Engineer: The target is a bacterial radical SAM protein: MNPFAGQIAYRMFRAWGRPEVLPLNYTFSLTARCNYRCATCRVQRSRVREMSADEYRKLFASLGGSPCWATFSGGEPFLREDLGDIVDSFCRTCRPRLVNIPTNGGFPVRIAEVARSLAKLHPGIGFIVNVSIDAVGERQDEIRGFPGAWENAVATIAEIKREQPHNLTVGIGTVVSKLNLGSFSGDRLALARLGAGSMVAEPAEIRAELMNQGLDIAPSAEEYLPIARLLTREMDSPRKRGWPGLARAFRRGYYLYAYRVLNGEGGLPCYAGFASVQIMPDGEVWACCIRGDRMGRLSDFGHDFGRLWRSGKARAARKIIKSRKCACPLANAAYTNMIFNFREGARVLANMLR

The starting design is an 84-residue minibinder: MSEALKRFVRAAMRRAKSDEEYRLAVAMIFLKFVAEEGPGITRESFDRFVEEAAEELPEFPEETRERFKRDLRRLWRFVFGEGR

Computed backbone of the complex, before any changes:
Amino acid sequence: MNPFAGQIAYRMFRAWGRPEVLPLNYTFSLTARCNYRCATCRVQRSRVREMSADEYRKLFASLGGSPCWATFSGGEPFLREDLGDIVDSFCRTCRPRLVNIPTNGGFPVRIAEVARSLAKLHPGIGFIVNVSIDAVGERQDEIRGFPGAWENAVATIAEIKREQPHNLTVGIGTVVSKLNLGSFSGDRLALARLGAGSMVAEPAEIRAELMNQGLDIAPSAEEYLPIARLLTREMDSPRKRGWPGLARAFRRGYYLYAYRVLNGEGGLPCYAGFASVQIMPDGEVWACCIRGDRMGRLSDFGHDFGRLWRSGKARAARKIIKSRKCACPLANAAYTNMIFNFREGARVLANMLR
Amino acid sequence: MSEALKRFVRAAMRRAKSDEEYRLAVAMIFLKFVAEEGPGITRESFDRFVEEAAEELPEFPEETRERFKRDLRRLWRFVFGEGR
Repeated sequence: MNPFAGQIAYRMFRAWGRPEVLPLNYTFSLTARCNYRCATCRVQRSRVREMSADEYRKLFASLGGSPCWATFSGGEPFLREDLGDIVDSFCRTCRPRLVNIPTNGGFPVRIAEVARSLAKLHPGIGFIVNVSIDAVGERQDEIRGFPGAWENAVATIAEIKREQPHNLTVGIGTVVSKLNLGSFSGDRLALARLGAGSMVAEPAEIRAELMNQGLDIAPSAEEYLPIARLLTREMDSPRKRGWPGLARAFRRGYYLYAYRVLNGEGGLPCYAGFASVQIMPDGEVWACCIRGDRMGRLSDFGHDFGRLWRSGKARAARKIIKSRKCACPLANAAYTNMIFNFREGARVLANMLR
Repeated sequence: MSEALKRFVRAAMRRAKSDEEYRLAVAMIFLKFVAEEGPGITRESFDRFVEEAAEELPEFPEETRERFKRDLRRLWRFVFGEGR
């Protein structure tokens, strides 16, 4: 589905409360378990049960064709032995355009095998494995809280590249925090040599999902500005056409938007709970991972997402989100919000005419 | 093309005083068309829209109206694919 083609329904939903269309952007947090002890994350403090593969099958049946793209995350999603089966079931049932699986890269062979198998089973669906790399070498090990984290990440990229289906991309995801500001520019050059198909970045922030309240990790606007400038320059050269060019234009817009948010210039109207949603490991549905606005628990609705989505609790959560003037640099939310914000969408497209 | 969109085309293009403002106006016009058509959008409806929108701008030089049409078609290709 082209997200621009559905724009009016989601705008009406946010403005008027109807039609109550299902979201197009789903994040499935599959587990709170993680094999690393990252400096920016306390997700392992969550002690929640994990939905079974059968519970996911029921959930996916209720989503129908609504997912346009989905993220399978958590602590470390590859700690789930059934990850491949869960994602395969999702793809068969919902037929999304894009599936993203962020990972710390701690299981190079397994990550590559699962990703490759999924991409071969579903040649019409795009798959991205985003390997989390915040620095180079020993510094990566320190930030990720695991000796060998750097070597694992490099090995994961190499293993995927060894036999890479056309619909599988290996990417690098960097969280910009107070811990990596000084090395970011030099590290960026070294990371480019790893040959990943994409490199993306976003500022660190406090998230209910990560249980990292109290950590001093987010960069200030002044600290982030030179990084934002570097990232936008990366998007300017060379220009691309078609969908890849549009994606680069949105990413460029995101980097400038993230700076504006950190600088206190406010955020876009938020579509969390309307066009995007977070599903926690135990089946609790949150509007977003930042504040954790709860919309209901899937088990209370027989894992029928539509019944939950149209419930009184879900509607109450959406009213709070509309009344709250949140501004956050979360890339997943910002990207969605930009698509449905007429003026920001126009700015992105206007840049394509340069 | 609705009367509301026709009014928007005229207003946005008449307000644009710089090349940057022109590009933003064209992009806004394109997005409003996409929103108005919704899931039923076709290349044929777009081609009609491009000609009709340019006809709303008779006071602009022919060269400007031709650029306007070309830029709308560039945005279509960026969003929906080249020649498809």

Where do they meet?

Analyst: Binder helices 2 and 4 lie against a mostly nonpolar helical face of the target, formed by F342, G345, A346, L349, A350, M352 and L353. The target's N-terminal stretch and its basic loop around R241 flank this face. All structures and binding effects here are computed from modelled interfaces, not measured.

Engineer: Consider R23F/K32F/A35Y/E82T in the binder. Does it raise, lower, or preserve binding?

Analyst: It lowers predicted binding. Binder R23 starts beside target A350, L353 and R354, K32 rests on F342, A35 grazes Q7 and I8, and E82 forms a salt bridge with R241. The variant cannot be placed reliably. Losing the bridge or adding aromatic bulk may outweigh any relief of repulsion near R354.

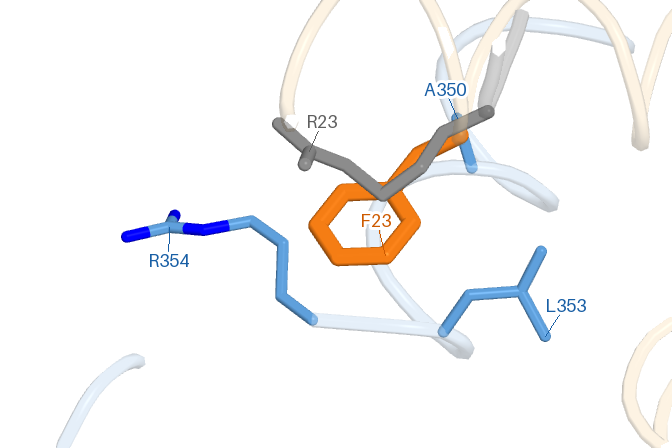
R23F near target A350, L353 and R354, with the old side chain gray, the new one orange and target residues blue. These views use one predicted model apiece and draw its polar contacts as dashes; the description keeps to bonds found in a majority of the models.

Engineer: Gain, loss or no change from R23N/A27E/L31A/R74K?

Analyst: A large predicted loss, with no dependable pose. Binder A27 and L31 normally share target A346 and L349, while R74 hydrogen-bonds to the backbone of M352 and L353. Putting charge on that nonpolar face and shrinking the leucine are plausible costs, though neither is isolated.

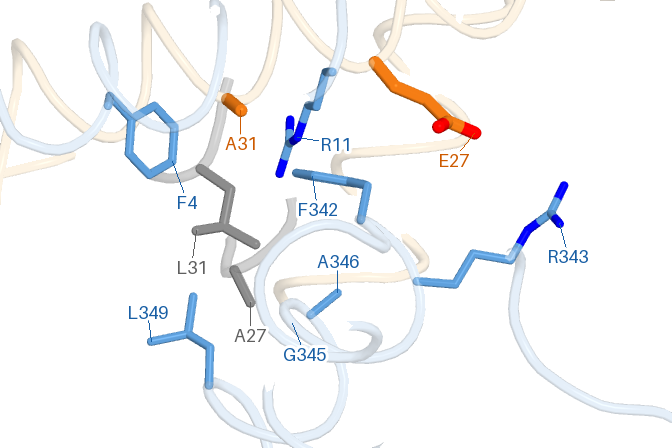
L31A and A27E with target F4, F342, G345, A346 and L349.

Engineer: I only have budget for variants that improve binding. Does A12R/L24M/G38I/F78N qualify?

Analyst: It qualifies; predicted binding goes up, making this the incumbent, our best design so far. Binder L24 touches target A346, whereas the longer, flexible M24 also reaches R343 and R347. I38 settles against target A5, N78 keeps the contact with M352, and R12 has no steady partner. The wider packing may help, but the mutations share the credit.

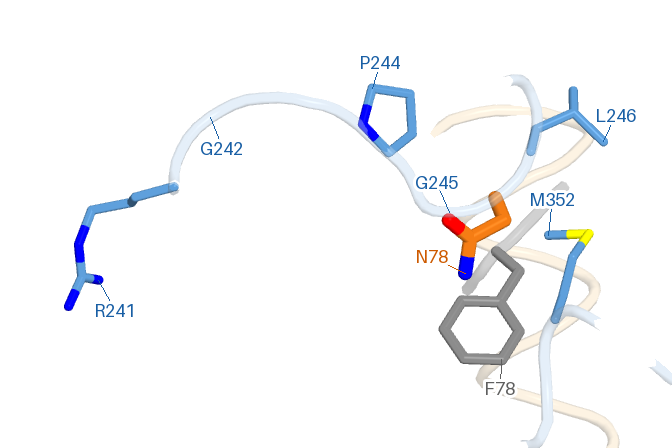
F78N with target R241, G242, L246 and M352.

Engineer: I'm worried K32A/D71E/L75F might wreck binding. Should I be?

Analyst: Yes, binding is predicted to worsen sharply. The incumbent's K32 meets target F342, while on helix 4, D71 touches L353 and L75 nestles among L349, M352 and L353. The variant's placement is uncertain, but a rigid ring may fit poorly in the leucine's space.

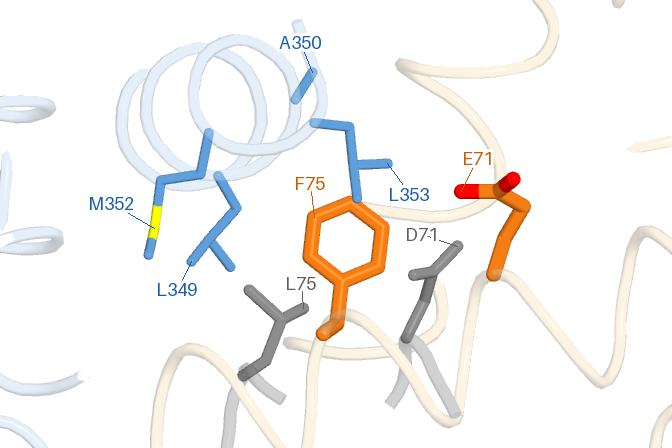
L75F and D71E with target L349, M352 and L353.

Engineer: Does M28L/I38D/N78E raise, lower, or preserve binding?

Analyst: It lowers it greatly in the prediction. Binder M28 covers target F342 and A346, I38 meets A5, and N78 meets M352. No trustworthy pose emerges, so I can only infer that carboxylates, which prefer water, suit those nonpolar neighbours badly.

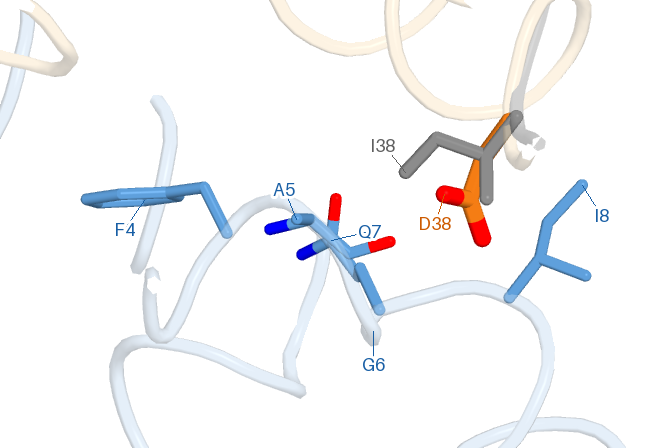
I38D laid onto the earlier design's pose, near target F4, A5 and G6.

Engineer: Gain, loss or no change from F30Y/K32F/N78Q?

Analyst: A predicted loss. These binder positions contact target L349, F342 and M352 respectively, and the variant has no clear placement. Tyrosine's hydroxyl could be unwelcome beside L349. K32F again appears in a losing trial, but again in company.

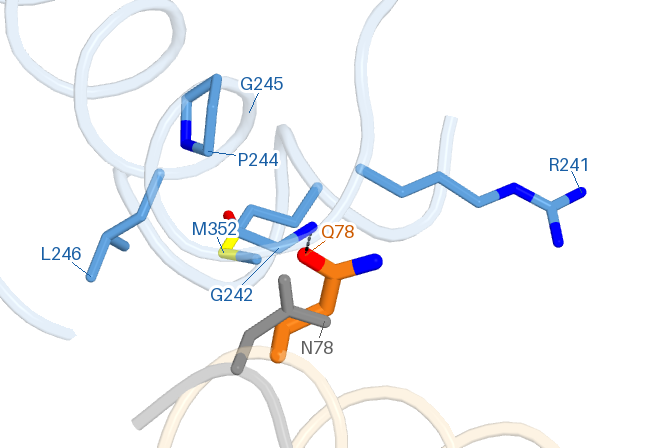
N78Q with target R241, G242 and M352.

Engineer: Does L31K/E36D/V79A earn a place in my budget?

Analyst: It doesn't; modelled binding goes down. Binder K31 hydrogen-bonds to the backbone of target I339 but gives up the leucine's contacts with F4 and L349. A79 loses the valine's packing against F4 and its backbone hydrogen bond to N2. Position 36 has no steady contact either way. The new bond apparently cannot repay those losses.

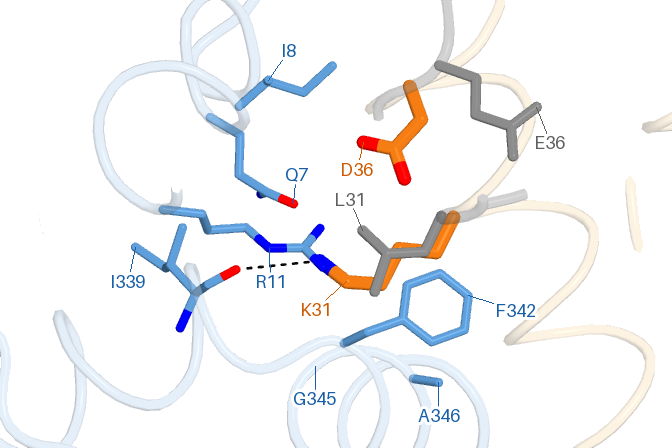
L31K and E36D with target I339, F342, G345 and A346.

Engineer: Should I worry about V26L/I38L/L75W?

Analyst: Yes, expect much weaker binding. Binder V26 and L75 both lean on target L353, and I38 on A5. Enlarging both residues around L353 may crowd it, although the model offers no reliable arrangement to confirm that.

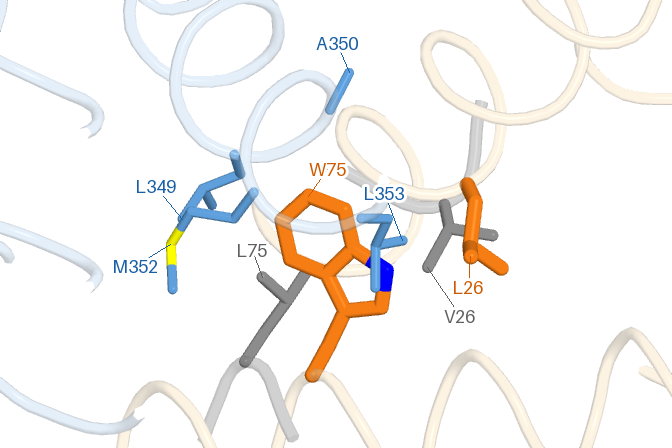
L75W and V26L with target L349, M352 and L353.

Engineer: Consider A27F/L75W/F80T. Does binding rise, fall or hold?

Analyst: It falls steeply in the prediction, leaving the pose unresolved. Binder A27 tucks against target A346, L349 and A350, L75 shares L349, and F80 touches N2. Large rings at 27 and 75 could hold the helices apart.

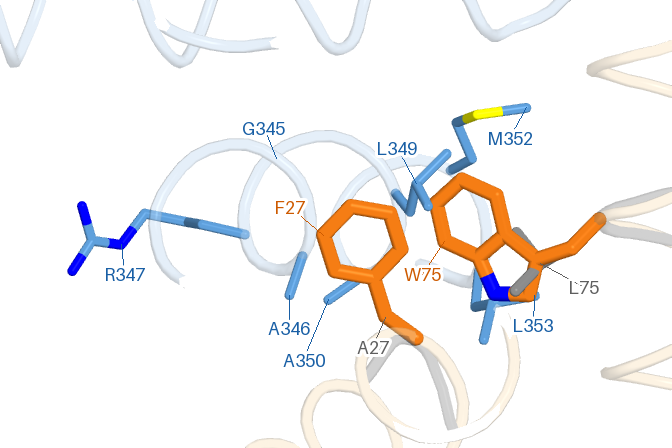
A27F and L75W laid onto the earlier design's pose, with target A346, L349, A350 and L353.

Engineer: Gain, loss or no change from E37Q/I38G/I41V?

Analyst: A large predicted gain, and this becomes the incumbent. The binder's restored G38 only brushes target A5, as does V41, and position 37 still lacks a steady partner. Elsewhere, binder V34 picks up A5, and R74 comes near the like-charged R239. These contacts hardly explain the size of the gain. Glycine may let the loop turn more comfortably, which would suggest the earlier gain came despite G38I.

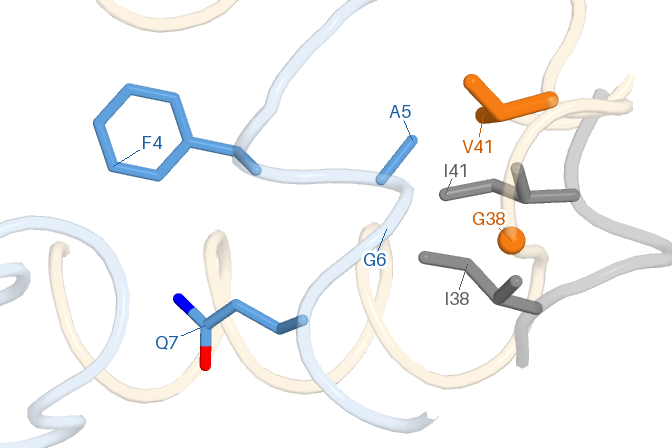
I38G and I41V with target F4, A5, G6 and Q7.

Engineer: I can only fund improvements. Does M24W/K32M/F80Q qualify?

Analyst: It doesn't; computed binding drops a long way. Each mutated residue keeps its target partners: R343, A346 and R347 for W24, F342 for M32, and N2 for Q80. Binder L75 gains M352 and R74 moves away from R239, but F8 loses F342 and N78 loses its hydrogen bond to G242's backbone. The mutations may shift the fit elsewhere while preserving their own contacts.

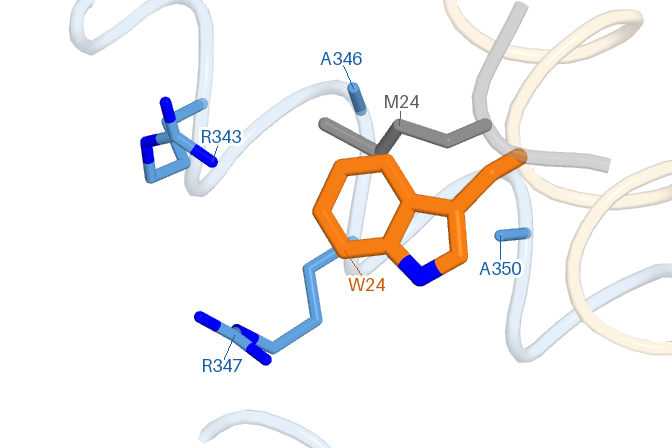
M24W with target R343, A346, R347 and A350.

Engineer: I'm worried V26L/A27M/P39E/N78E might ruin binding. Should I be?

Analyst: Yes, the predicted drop is large. Binder V26 and A27 sit on the target helix, P39 skims M1 and A5, and N78 touches M352 and bonds to G242's backbone. Without a credible pose, crowding at 26 and 27 and charge at 78 remain suspects, consistent with earlier trials.

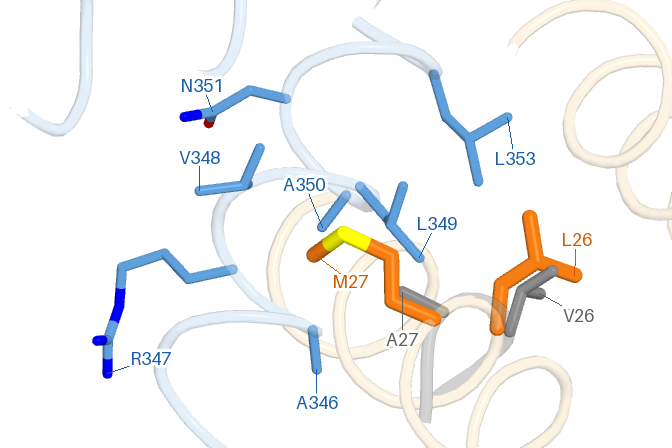
A27M and V26L laid onto the earlier design's pose, with target A346, L349, A350 and L353.

Engineer: Consider D19E/A35V/P39A. Does it raise, lower, or preserve binding?

Analyst: It raises predicted binding and becomes the incumbent. Binder A35 touches target I8, and the larger V35 adds Q7. A39 grazes N2 and A5, while position 19 stays without a steady contact. The backbones of binder V34 and G38 now hydrogen-bond to target N2, and M28 gains A346. In exchange, V34 leaves A5, and hydrogen bonds from N78 to G242 and V79 to N2 are lost. A better fit along the target's N-terminus may explain the net gain.

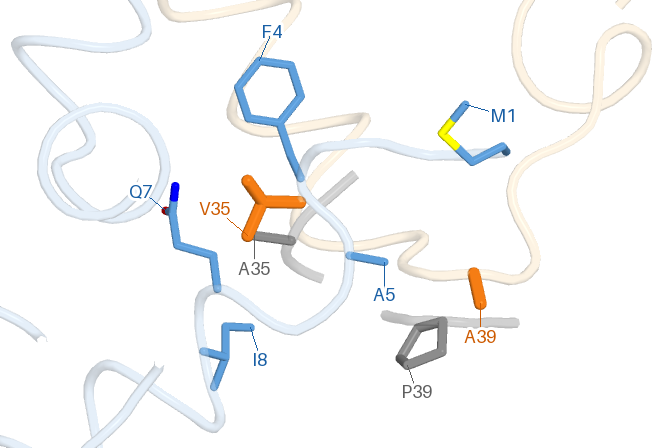
A35V and P39A with target M1, A5, Q7 and I8.

Engineer: Gain, loss or no change from R23F/L75F/R77H/V79E?

Analyst: A predicted loss, in a different pose. Binder F23 trades target L353 and R354 for W16 and R18, while F75 leaves L349 and L353 for R11, M12, A15 and W16. H77 loses the backbone bond to G242. E79 abandons P3 and L246, forming a salt bridge with R11 and a hydrogen bond to F342's backbone. These new contacts apparently do not replace the original fit.

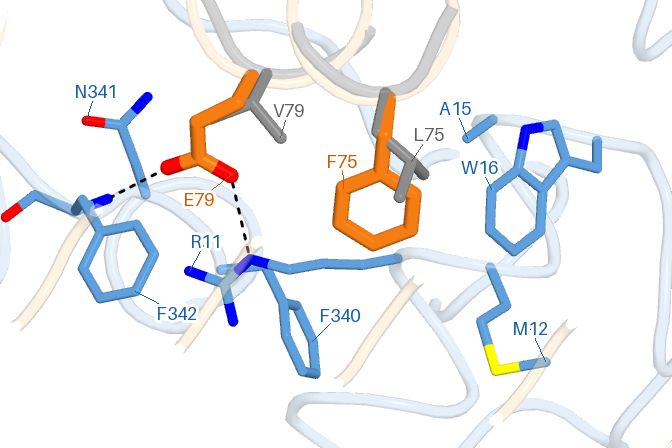
V79E and L75F, with the old binder laid onto the new pose near target R11, M12, W16 and F342.

Engineer: Which design comes out best?

Analyst: The incumbent carrying A12R/D19E/L24M/A35V/E37Q/P39A/I41V/F78N has a confidently modelled interface and is predicted to bind far better than the start: MSEALKRFVRARMRRAKSEEEYRMAVAMIFLKFVVEQGAGVTRESFDRFVEEAAEELPEFPEETRERFKRDLRRLWRNVFGEGR

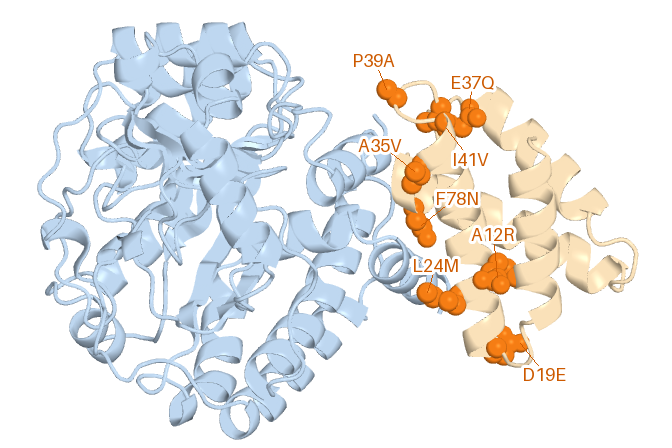
The final complex, with the target pale blue, the binder pale orange and side chains that differ from the start as orange spheres.

Engineer: What does this target want from a binder?

Analyst: The predictions favor a close nonpolar fit along target F342 to L353: small A27, aliphatic V26, L31 and L75, aromatic F30, and flexible M24 and M28 on the binder. At the edge, they favor keeping K32 against target F342, R74 bonding to the backbone around L353, neutral N78 by G242 and M352, and acidic E82 opposite R241. Along the target's N-terminus, they favor valines at 34, 35 and 79, glycine at 38 and the ring of F80.

Every trial combines mutations, so these preferences are inferences. With that limit, the predictions argue against extra bulk at binder positions 26, 27 and 75, and against charge at 27, 31, 38, 78 and 79.